# A minibinder against a four-helix bundle protein

The target was a four-helix bundle protein from Candidatus Nealsonbacteria, or possibly one domain of it. Its site was a long, mostly helical surface of nonpolar and small side chains, interspersed with charged ones.

Target sequence: MLLAISVAKQLIDSSGSIGANIVEARNARTRKEFTSSLGISFKEAKETKYWLEIAGKSRLGERDKNVNLYKECDEICKILGKSIGKLKNKIE

Starting binder, 67 residues: MTKEEFEKEKKIVEKWKKKQKEALEKELNSDEDGNDDDIFKEIAKKFFKALDKFNEIIIEILKAALK

Predicted complex (target, then binder):
């Protein structure tokens, strides 16, 4: 019971931060600020994967939905990592 | 967690999803150019597609706390 509420809250917070920082990147005035906001989204996407792992190991939520979302989140991490790398090359 | 508490949390999560979708749609449909717009659009579209799934799994996890 307590674990389920904690994991759900962590997922709300981390997945919400992905979106919030994607939107905030749009408000960036420089490529450096844009990259910084995406860096925060990248960190939060990795944390989201972690909480999805904890949920899966704890058998919280439907297994198939958890596995599918973990894969989606992993793809988000890959796109963010690749994009940040490209952006840092343009800044330097 | 009571059924009433669960329904309250479920509504909060649904409202959260709706607000996130609206914010992302606004930025995806904006005429204003941002930094590296192609990169932004790729990332935003990918996350937008996942929002329903995040919402579903969060609600299912909350159900595990239901008494």
């Amino acid at each position: 019971m307590l674990l389920a509420i904690s994991v759900a809250k962590q997922l709300i917070d981390s997945s919400g931060s992905i979106g919030a920082n994607i939107v905030e990147a749009r408000n960036a005035r420089t490529r450096k600020e844009f990259t910084s906001s995406l860096g925060i989204s990248f960190k939060e996407a990795k944390e989201t994967k972690y909480w999805l792992e904890i949920a899966g190991k704890s058998r919280l939520g439907e297994r198939d939905k958890n596995v599918n979302l973990y894969k989606e989140c992993d793809e988000i991490c890959k796109i963010l990592g690749k994009s940040i790398g490209k952006l840092k090359n343009k800044i330097e | 967690m009571t059924k009433e508490e669960f329904e309250k949390e479920k509504k909060i999560v649904e409202k959260w999803k709706k607000k996130q979708k609206e914010a992302l749609e606004k930025e995806l449909n904006s005429d204003e150019d941002g930094n590296d717009d192609d990169i932004f659009k790729e990332i935003a579209k990918k996350f937008f597609k996942a929002l329903d799934k995040f919402n579903e799994i969060i609600i299912e996890i909350l159900k595990a706390a239901l008494k």

The binder met this site mainly through its second helix, with further contacts from its first helix and the connecting loop. Every structure and change in binding described here was a computational prediction, not an experimental observation. Each candidate was made from the running best, initially the starting binder, and compared with it.

1. The first candidate had arginine in place of Glu42 and tyrosine in place of Phe47, in the second helix. The glutamate had touched target Ile79, and the phenylalanine target Ile18, Gly19 and Ile22. The modelled interface was about as good as before, and neither mutation was kept. Arginine still met Ile79, while tyrosine added a hydrogen bond to the target's Ser15 backbone, with no evident net benefit.

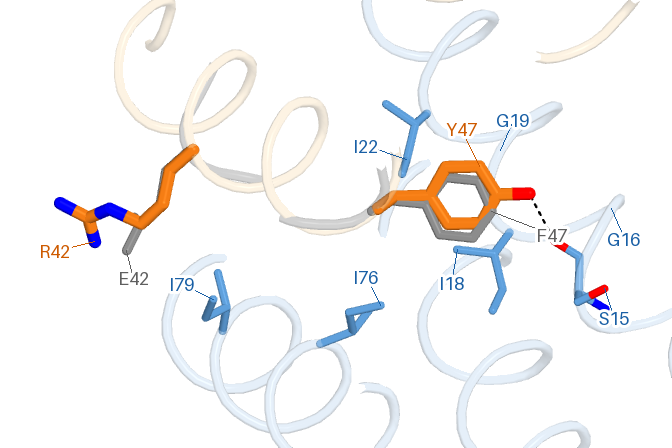
Tyrosine in place of Phe47 and arginine in place of Glu42, near target Ser15 and Ile79, with old side chains gray, new ones orange and target residues blue. Each close-up shows one of several predicted models, with close polar atoms joined by dashes; the text counts only contacts that most of the models share.

2. Serine stood in place of loop residue Asn35, which had hydrogen-bonded to the backbone of target Ala28 and Thr30. The second helix took leucine in place of both Ile57 and Ile58, neighbors of target Leu69 and Ile12 respectively, and serine in place of Ile61, which had covered target Ala4, Ala8 and Leu60. The modelled interface deteriorated sharply. Both leucines stayed in contact, but the serines only grazed the target. Lost nonpolar packing at position 61 was a plausible cause, though not an isolated one.

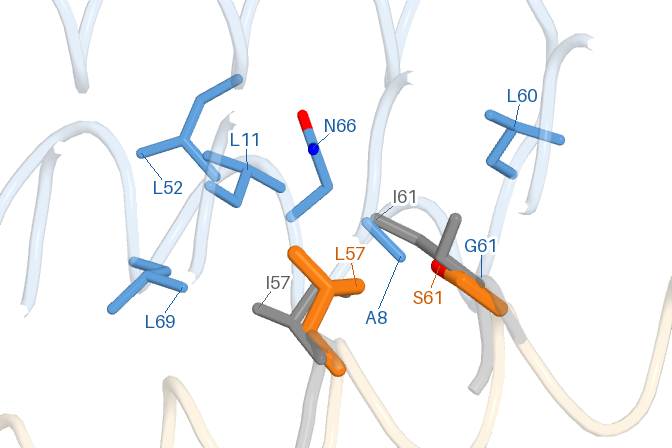
Leucine in place of Ile57 and serine in place of Ile61, near target Ala8, Leu60 and Leu69.

3. Glutamine was put in place of Lys3, a first-helix residue with no lasting target contact. The mutation was computed to be neutral and was not retained. Glutamine made no lasting contact either, which probably explained the indifference.

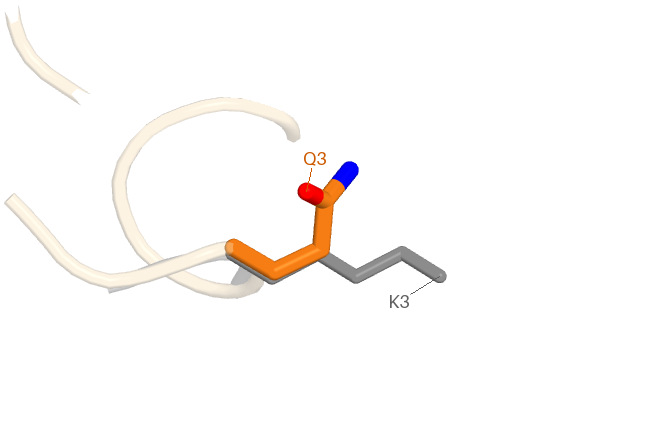
Glutamine in place of Lys3, with no target residue close enough to show.

4. The loop received valine in place of Asn35, which had touched target Phe34 besides making its hydrogen bonds. By the model, binding was about equally likely, and the running best stood. Valine lay against target Thr30, Arg31 and Phe34, so the hydrogen bonds appeared replaceable.

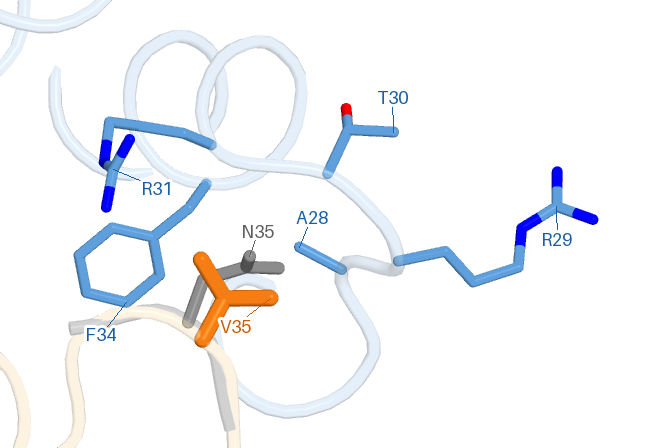
Valine in place of Asn35, near target Thr30, Arg31 and Phe34.

5. This candidate combined tryptophan in place of Leu24, tyrosine in place of both Phe47 and Ala64, and alanine in place of Leu66. Leu24 had met target Val23, Phe47 had covered the patch around target Gly19, Ala64 had brushed target Leu60, and Leu66 had lacked a steady partner. The combination was computed to be strongly unfavorable. Tryptophan spread over target Gly19, Ile22 and Val23, the tyrosines reached target Ser15 and Leu60, and binder Asp36 lost its salt bridge to target Lys90. The added bulk may have shifted the binder's seating.

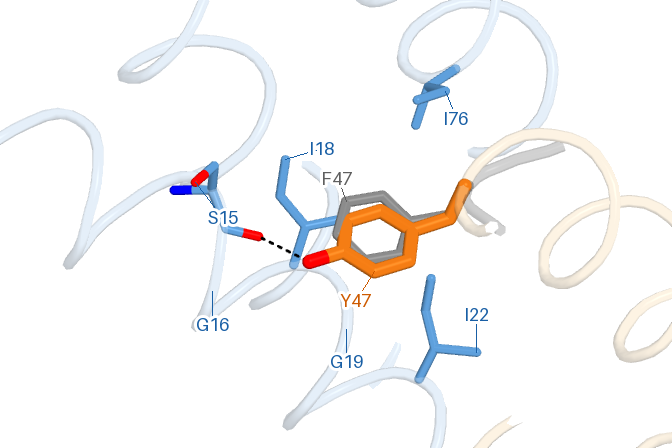
Tyrosine in place of Phe47, near target Ser15, Ile18 and Gly19.

6. Isoleucine in place of Leu24, beside target Val23, came with arginine in place of Glu32, leucine in place of Glu60 and aspartate in place of Ala64. The latter three positions had only skimmed the target, near its Arg26, Glu62 and Leu60 respectively. The modelled interface improved, and all four mutations entered the running best. Isoleucine added target Ile22, and leucine rested on Glu62. Arginine and aspartate hydrogen-bonded to the target backbone at Arg26 and Gly61 respectively. Firmer contacts at the margins probably helped, although no single mutation could be credited.

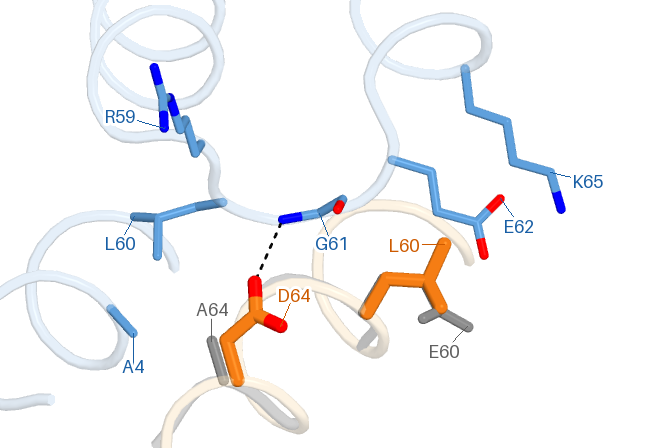
Leucine in place of Glu60 and aspartate in place of Ala64, near target Leu60, Gly61 and Glu62.

7. Lysine was tried in place of Arg32, which had bonded to the backbone of target Arg26 despite their like charges. The modelled interface held level, and arginine stayed. Lysine made the same kind of bond, suggesting that either long, basic side chain could serve.

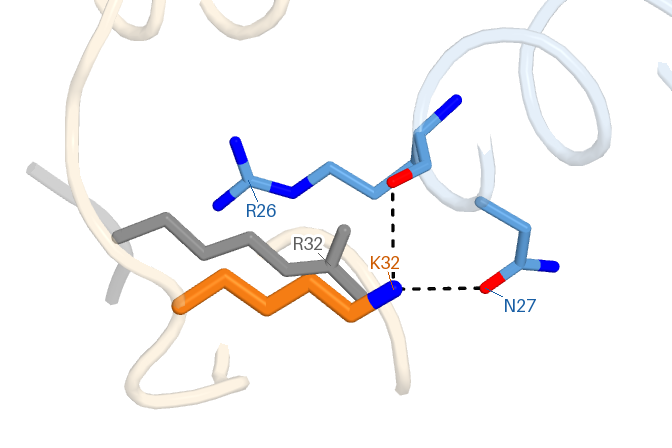
Lysine in place of Arg32, near target Arg26 and Asn27.

8. Tryptophan in place of Ser30 altered a loop residue that had hydrogen-bonded to target Arg26 through both backbone and side chain. The candidate was about as likely to bind, by the model, and was set aside. The backbone bond survived and the ring leaned on Arg26, perhaps offsetting the lost hydroxyl.

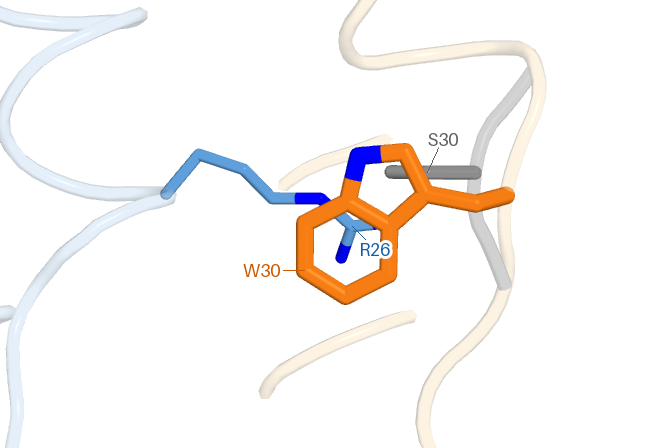
Tryptophan in place of Ser30, beside target Arg26.

9. The second helix took histidine in place of Phe54, which had contacted target Ser15, Thr48 and Leu69, and valine in place of Asp64, the partner of target Gly61. The pair was computed to be unfavorable. Histidine hydrogen-bonded to target Ser15 and the Leu11 backbone, while valine touched target Leu60 without bonding to Gly61. Either the cost of burying a polar ring or that missing bond could have been responsible.

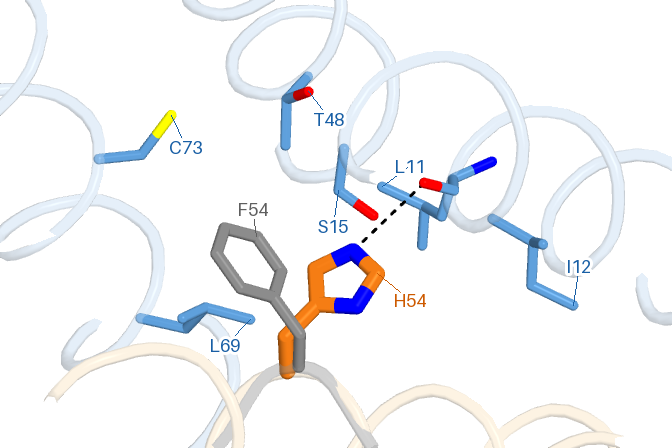
Histidine in place of Phe54, near target Leu11, Ser15 and Leu69.

10. Glutamine in place of Phe40 was paired with isoleucine in place of binder Leu60. The ring had sat among target Ile22, Arg26 and Phe34, and the leucine against target Glu62. By the model, this candidate was less likely to bind. Glutamine bonded to the Ile22 backbone but packed only against Phe34, and isoleucine moved to target Gly61. A hydrogen bond seemed a poor exchange for the ring's broad contact.

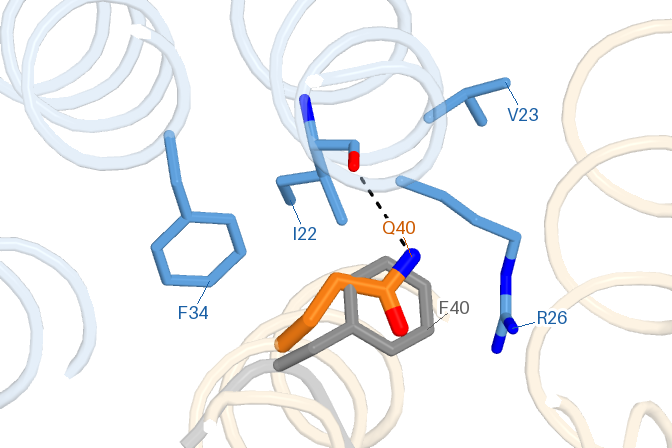
Glutamine in place of Phe40, near target Ile22, Arg26 and Phe34.

11. Valine in place of Ile57 shortened a second-helix side chain that had touched target Lys65, Asn66 and Leu69. The mutation was computed to be favorable and joined the running best. Valine kept Lys65 and Leu69, while binder Lys53 and Leu60 gained packing against target Glu72 and Lys65 respectively. The smaller side chain may have let its neighbors settle closer.

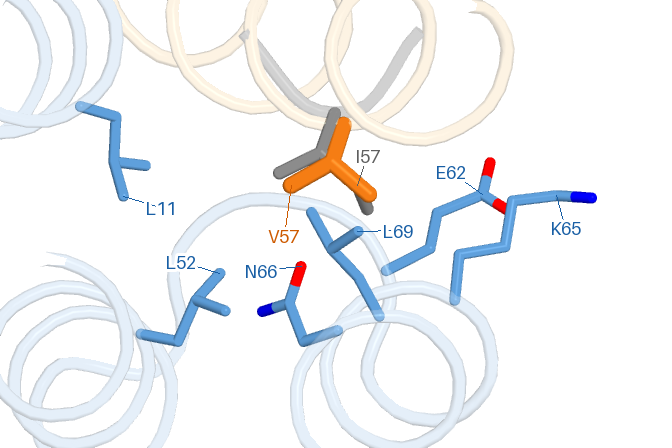
Valine in place of Ile57, near target Lys65, Asn66 and Leu69.

12. The next candidate carried lysine in place of Arg32, serine in place of Asp37, and leucine in place of both Phe40 and Phe47. The first two positions had held target Arg26, by a hydrogen bond and a salt bridge, and the rings had flanked target Ile22. The modelled interface deteriorated. Lysine scarcely reached Arg26, serine lost contact, and Leu47 retained only target Ile18, although Leu40 preserved the ring's partners. A looser hold on Arg26 and thinner packing were both plausible causes.

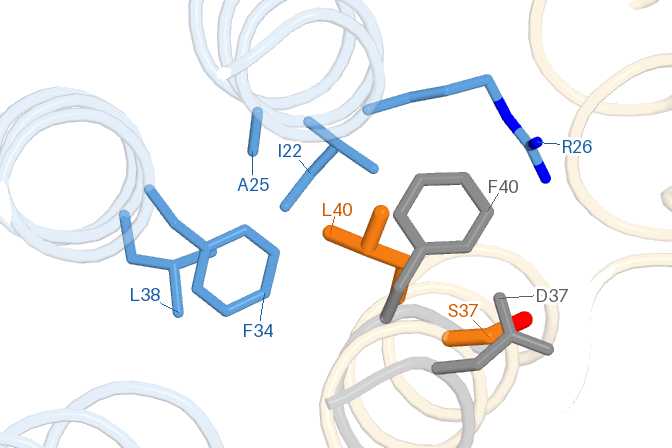
Leucine in place of Phe40 and serine in place of Asp37, near target Ile22, Arg26 and Phe34.

13. Aspartate in place of Phe40, the ring among target Ile22, Arg26 and Phe34, was tested alone. Binding became less likely, by the model. Aspartate formed a salt bridge with Arg26 but no longer reached Ile22. As with glutamine, a new polar interaction apparently could not repay the loss of nonpolar surface.

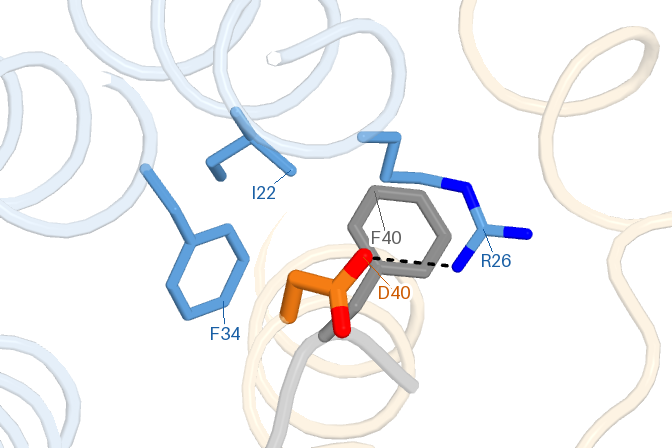
Aspartate in place of Phe40, near target Ile22, Arg26 and Phe34.

14. Leucine in place of Ile43 accompanied asparagine in place of Asp64. The isoleucine had nestled among target Ile22, Leu38, Ile79 and Leu80, and the aspartate had met target Leu60 and Gly61. This candidate was more likely to bind, by the model, and became the running best. Both new residues kept the same partners, including the Gly61 hydrogen bond, so their contacts did not explain the gain. Leucine's greater preference for helices may have contributed.

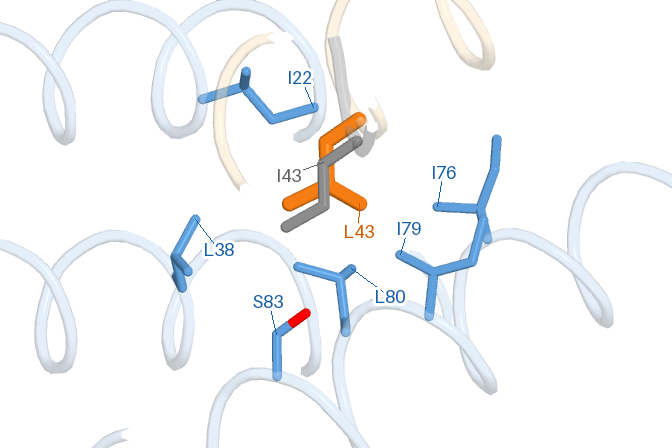
Leucine in place of Ile43, among target Ile22, Leu38, Ile79 and Leu80.

15. Early in the second helix, phenylalanine was put in place of Ile39, which had touched target Phe34, Ser83 and Leu87. The mutation was computed to be unfavorable. The ring reached target Leu38 and Ile79 but left Leu87, and binder Phe40 lost target Phe34. The larger side chain probably disturbed neighboring packing.

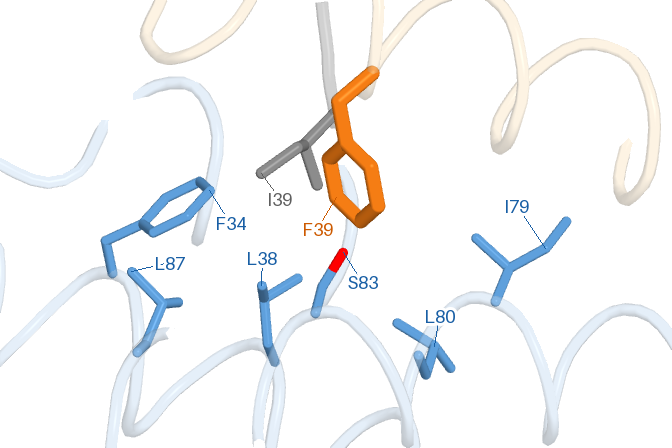
Phenylalanine in place of Ile39, near target Phe34, Leu38 and Leu87.

16. Valine in place of Asn35 came with glutamate in place of Asp36. The asparagine by now only brushed target Arg31, whereas the aspartate had formed salt bridges with target Arg31 and Lys90. The modelled interface was no better or worse, and neither mutation was kept. Valine lay along target Arg29, Thr30 and Arg31. Glutamate preserved both bridges, suggesting that charge mattered more than length.

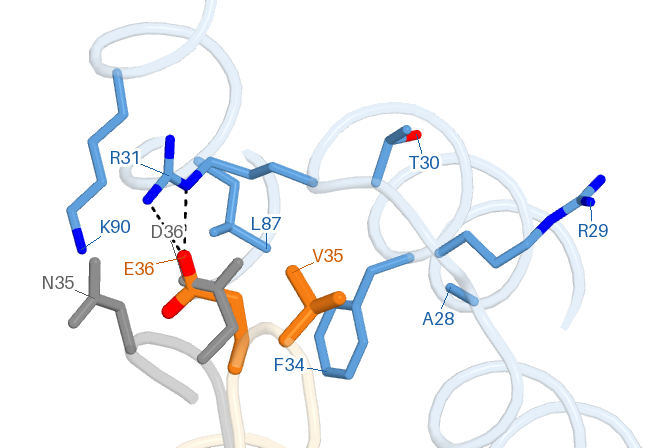
Glutamate in place of Asp36 and valine in place of Asn35, near target Arg31 and Lys90.

17. Valine in place of Asn35, at the fringe of target Arg31, was then tried alone. It was computed to be neutral, and asparagine remained. Valine again met target Arg29, Thr30 and Arg31, but packing at this loop position seemed to count for little.

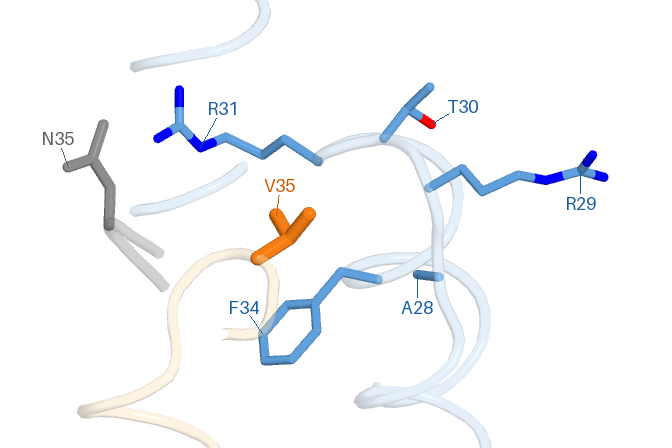
Valine in place of Asn35, near target Arg29, Thr30 and Arg31, with the old binder laid onto the new pose.

18. This candidate had leucine in place of Ile24, phenylalanine in place of both Leu43 and Ala50, and tyrosine in place of binder Leu60. Ile24 and Ala50 had grazed target Val23 and Leu69 respectively, Leu43 had occupied the cluster around target Leu38, and Leu60 had met target Glu62 and Lys65. The modelled interface deteriorated. Phe50 spread from target Ser15 to Ile76 and tyrosine added target Gly61, but Phe43 left target Leu38 and Ile79, and Leu24 stayed marginal. Together the rings may have overfilled the interface.

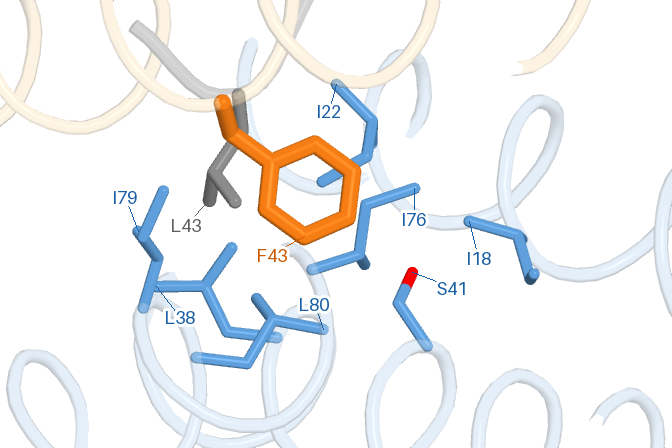
Phenylalanine in place of Leu43, near target Ile18, Ile22, Leu38 and Ile76.

19. Aspartate in place of Ser30, a partner of target Arg26, was combined with glutamine in place of Lys53, which had hydrogen-bonded to target Asn68 and formed a salt bridge with target Glu72. By the model, binding was about as likely as before, and the running best stood. Aspartate kept the backbone bond to Arg26, while glutamine made only glancing contacts. The lysine's interactions seemed dispensable, perhaps because water competed for them.

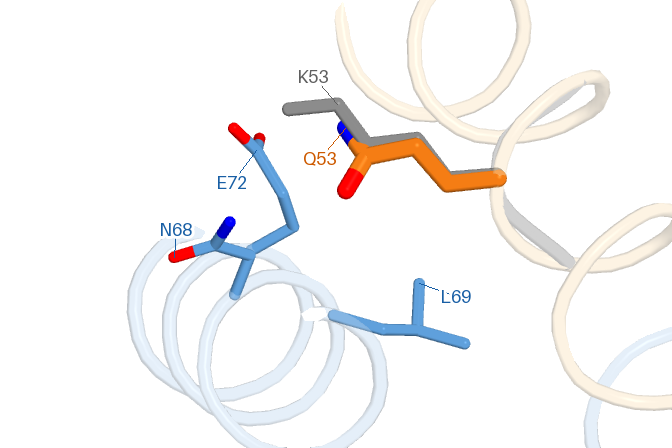
Glutamine in place of Lys53, near target Asn68, Leu69 and Glu72.

The overall best was candidate 14, which by the model was far more likely to bind than the starting binder. It carried isoleucine in place of Leu24, arginine in place of Glu32, leucine in place of both Ile43 and Glu60, valine in place of Ile57 and asparagine in place of Ala64.

Final sequence: MTKEEFEKEKKIVEKWKKKQKEAIEKELNSDRDGNDDDIFKELAKKFFKALDKFNEVIILILKNALK

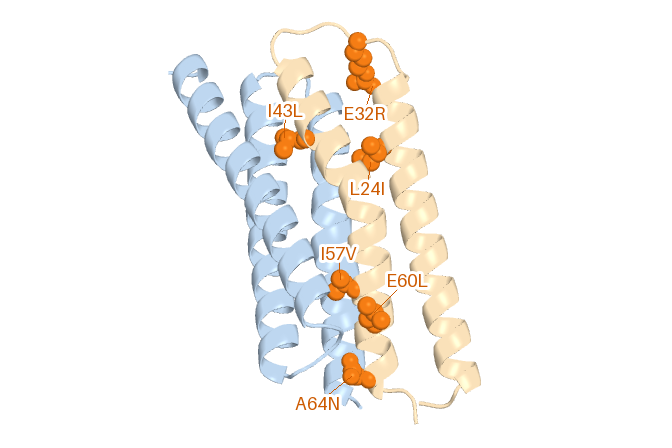
The final complex, with the target pale blue, the binder pale orange and side chains that differ from the start as orange spheres.

Against this target, the predictions favored a binder helix with a nonpolar face of well-matched sizes. Binder Ile39 and Leu43 supplied aliphatic packing near target Phe34 and Leu38, and valine outperformed isoleucine at position 57. Phenylalanines at 40, 47 and 54 and isoleucine at 61 completed the face, with the clearest evidence at 40 and the others supported only by combined mutations.

Around that face, the favored binder had an acid at 36 for target Arg31 and Lys90, and Asp37 and a long basic residue at 32 for target Arg26. At the far end it had leucine at 60 and a polar residue at 64 that bonded to the target's Gly61 backbone. Binder positions 3, 30, 35, 42 and 53 tolerated change. The predictions disfavored polar residues on the nonpolar face, a phenyl ring at 39 and several bulky additions at once, even when these brought new contacts.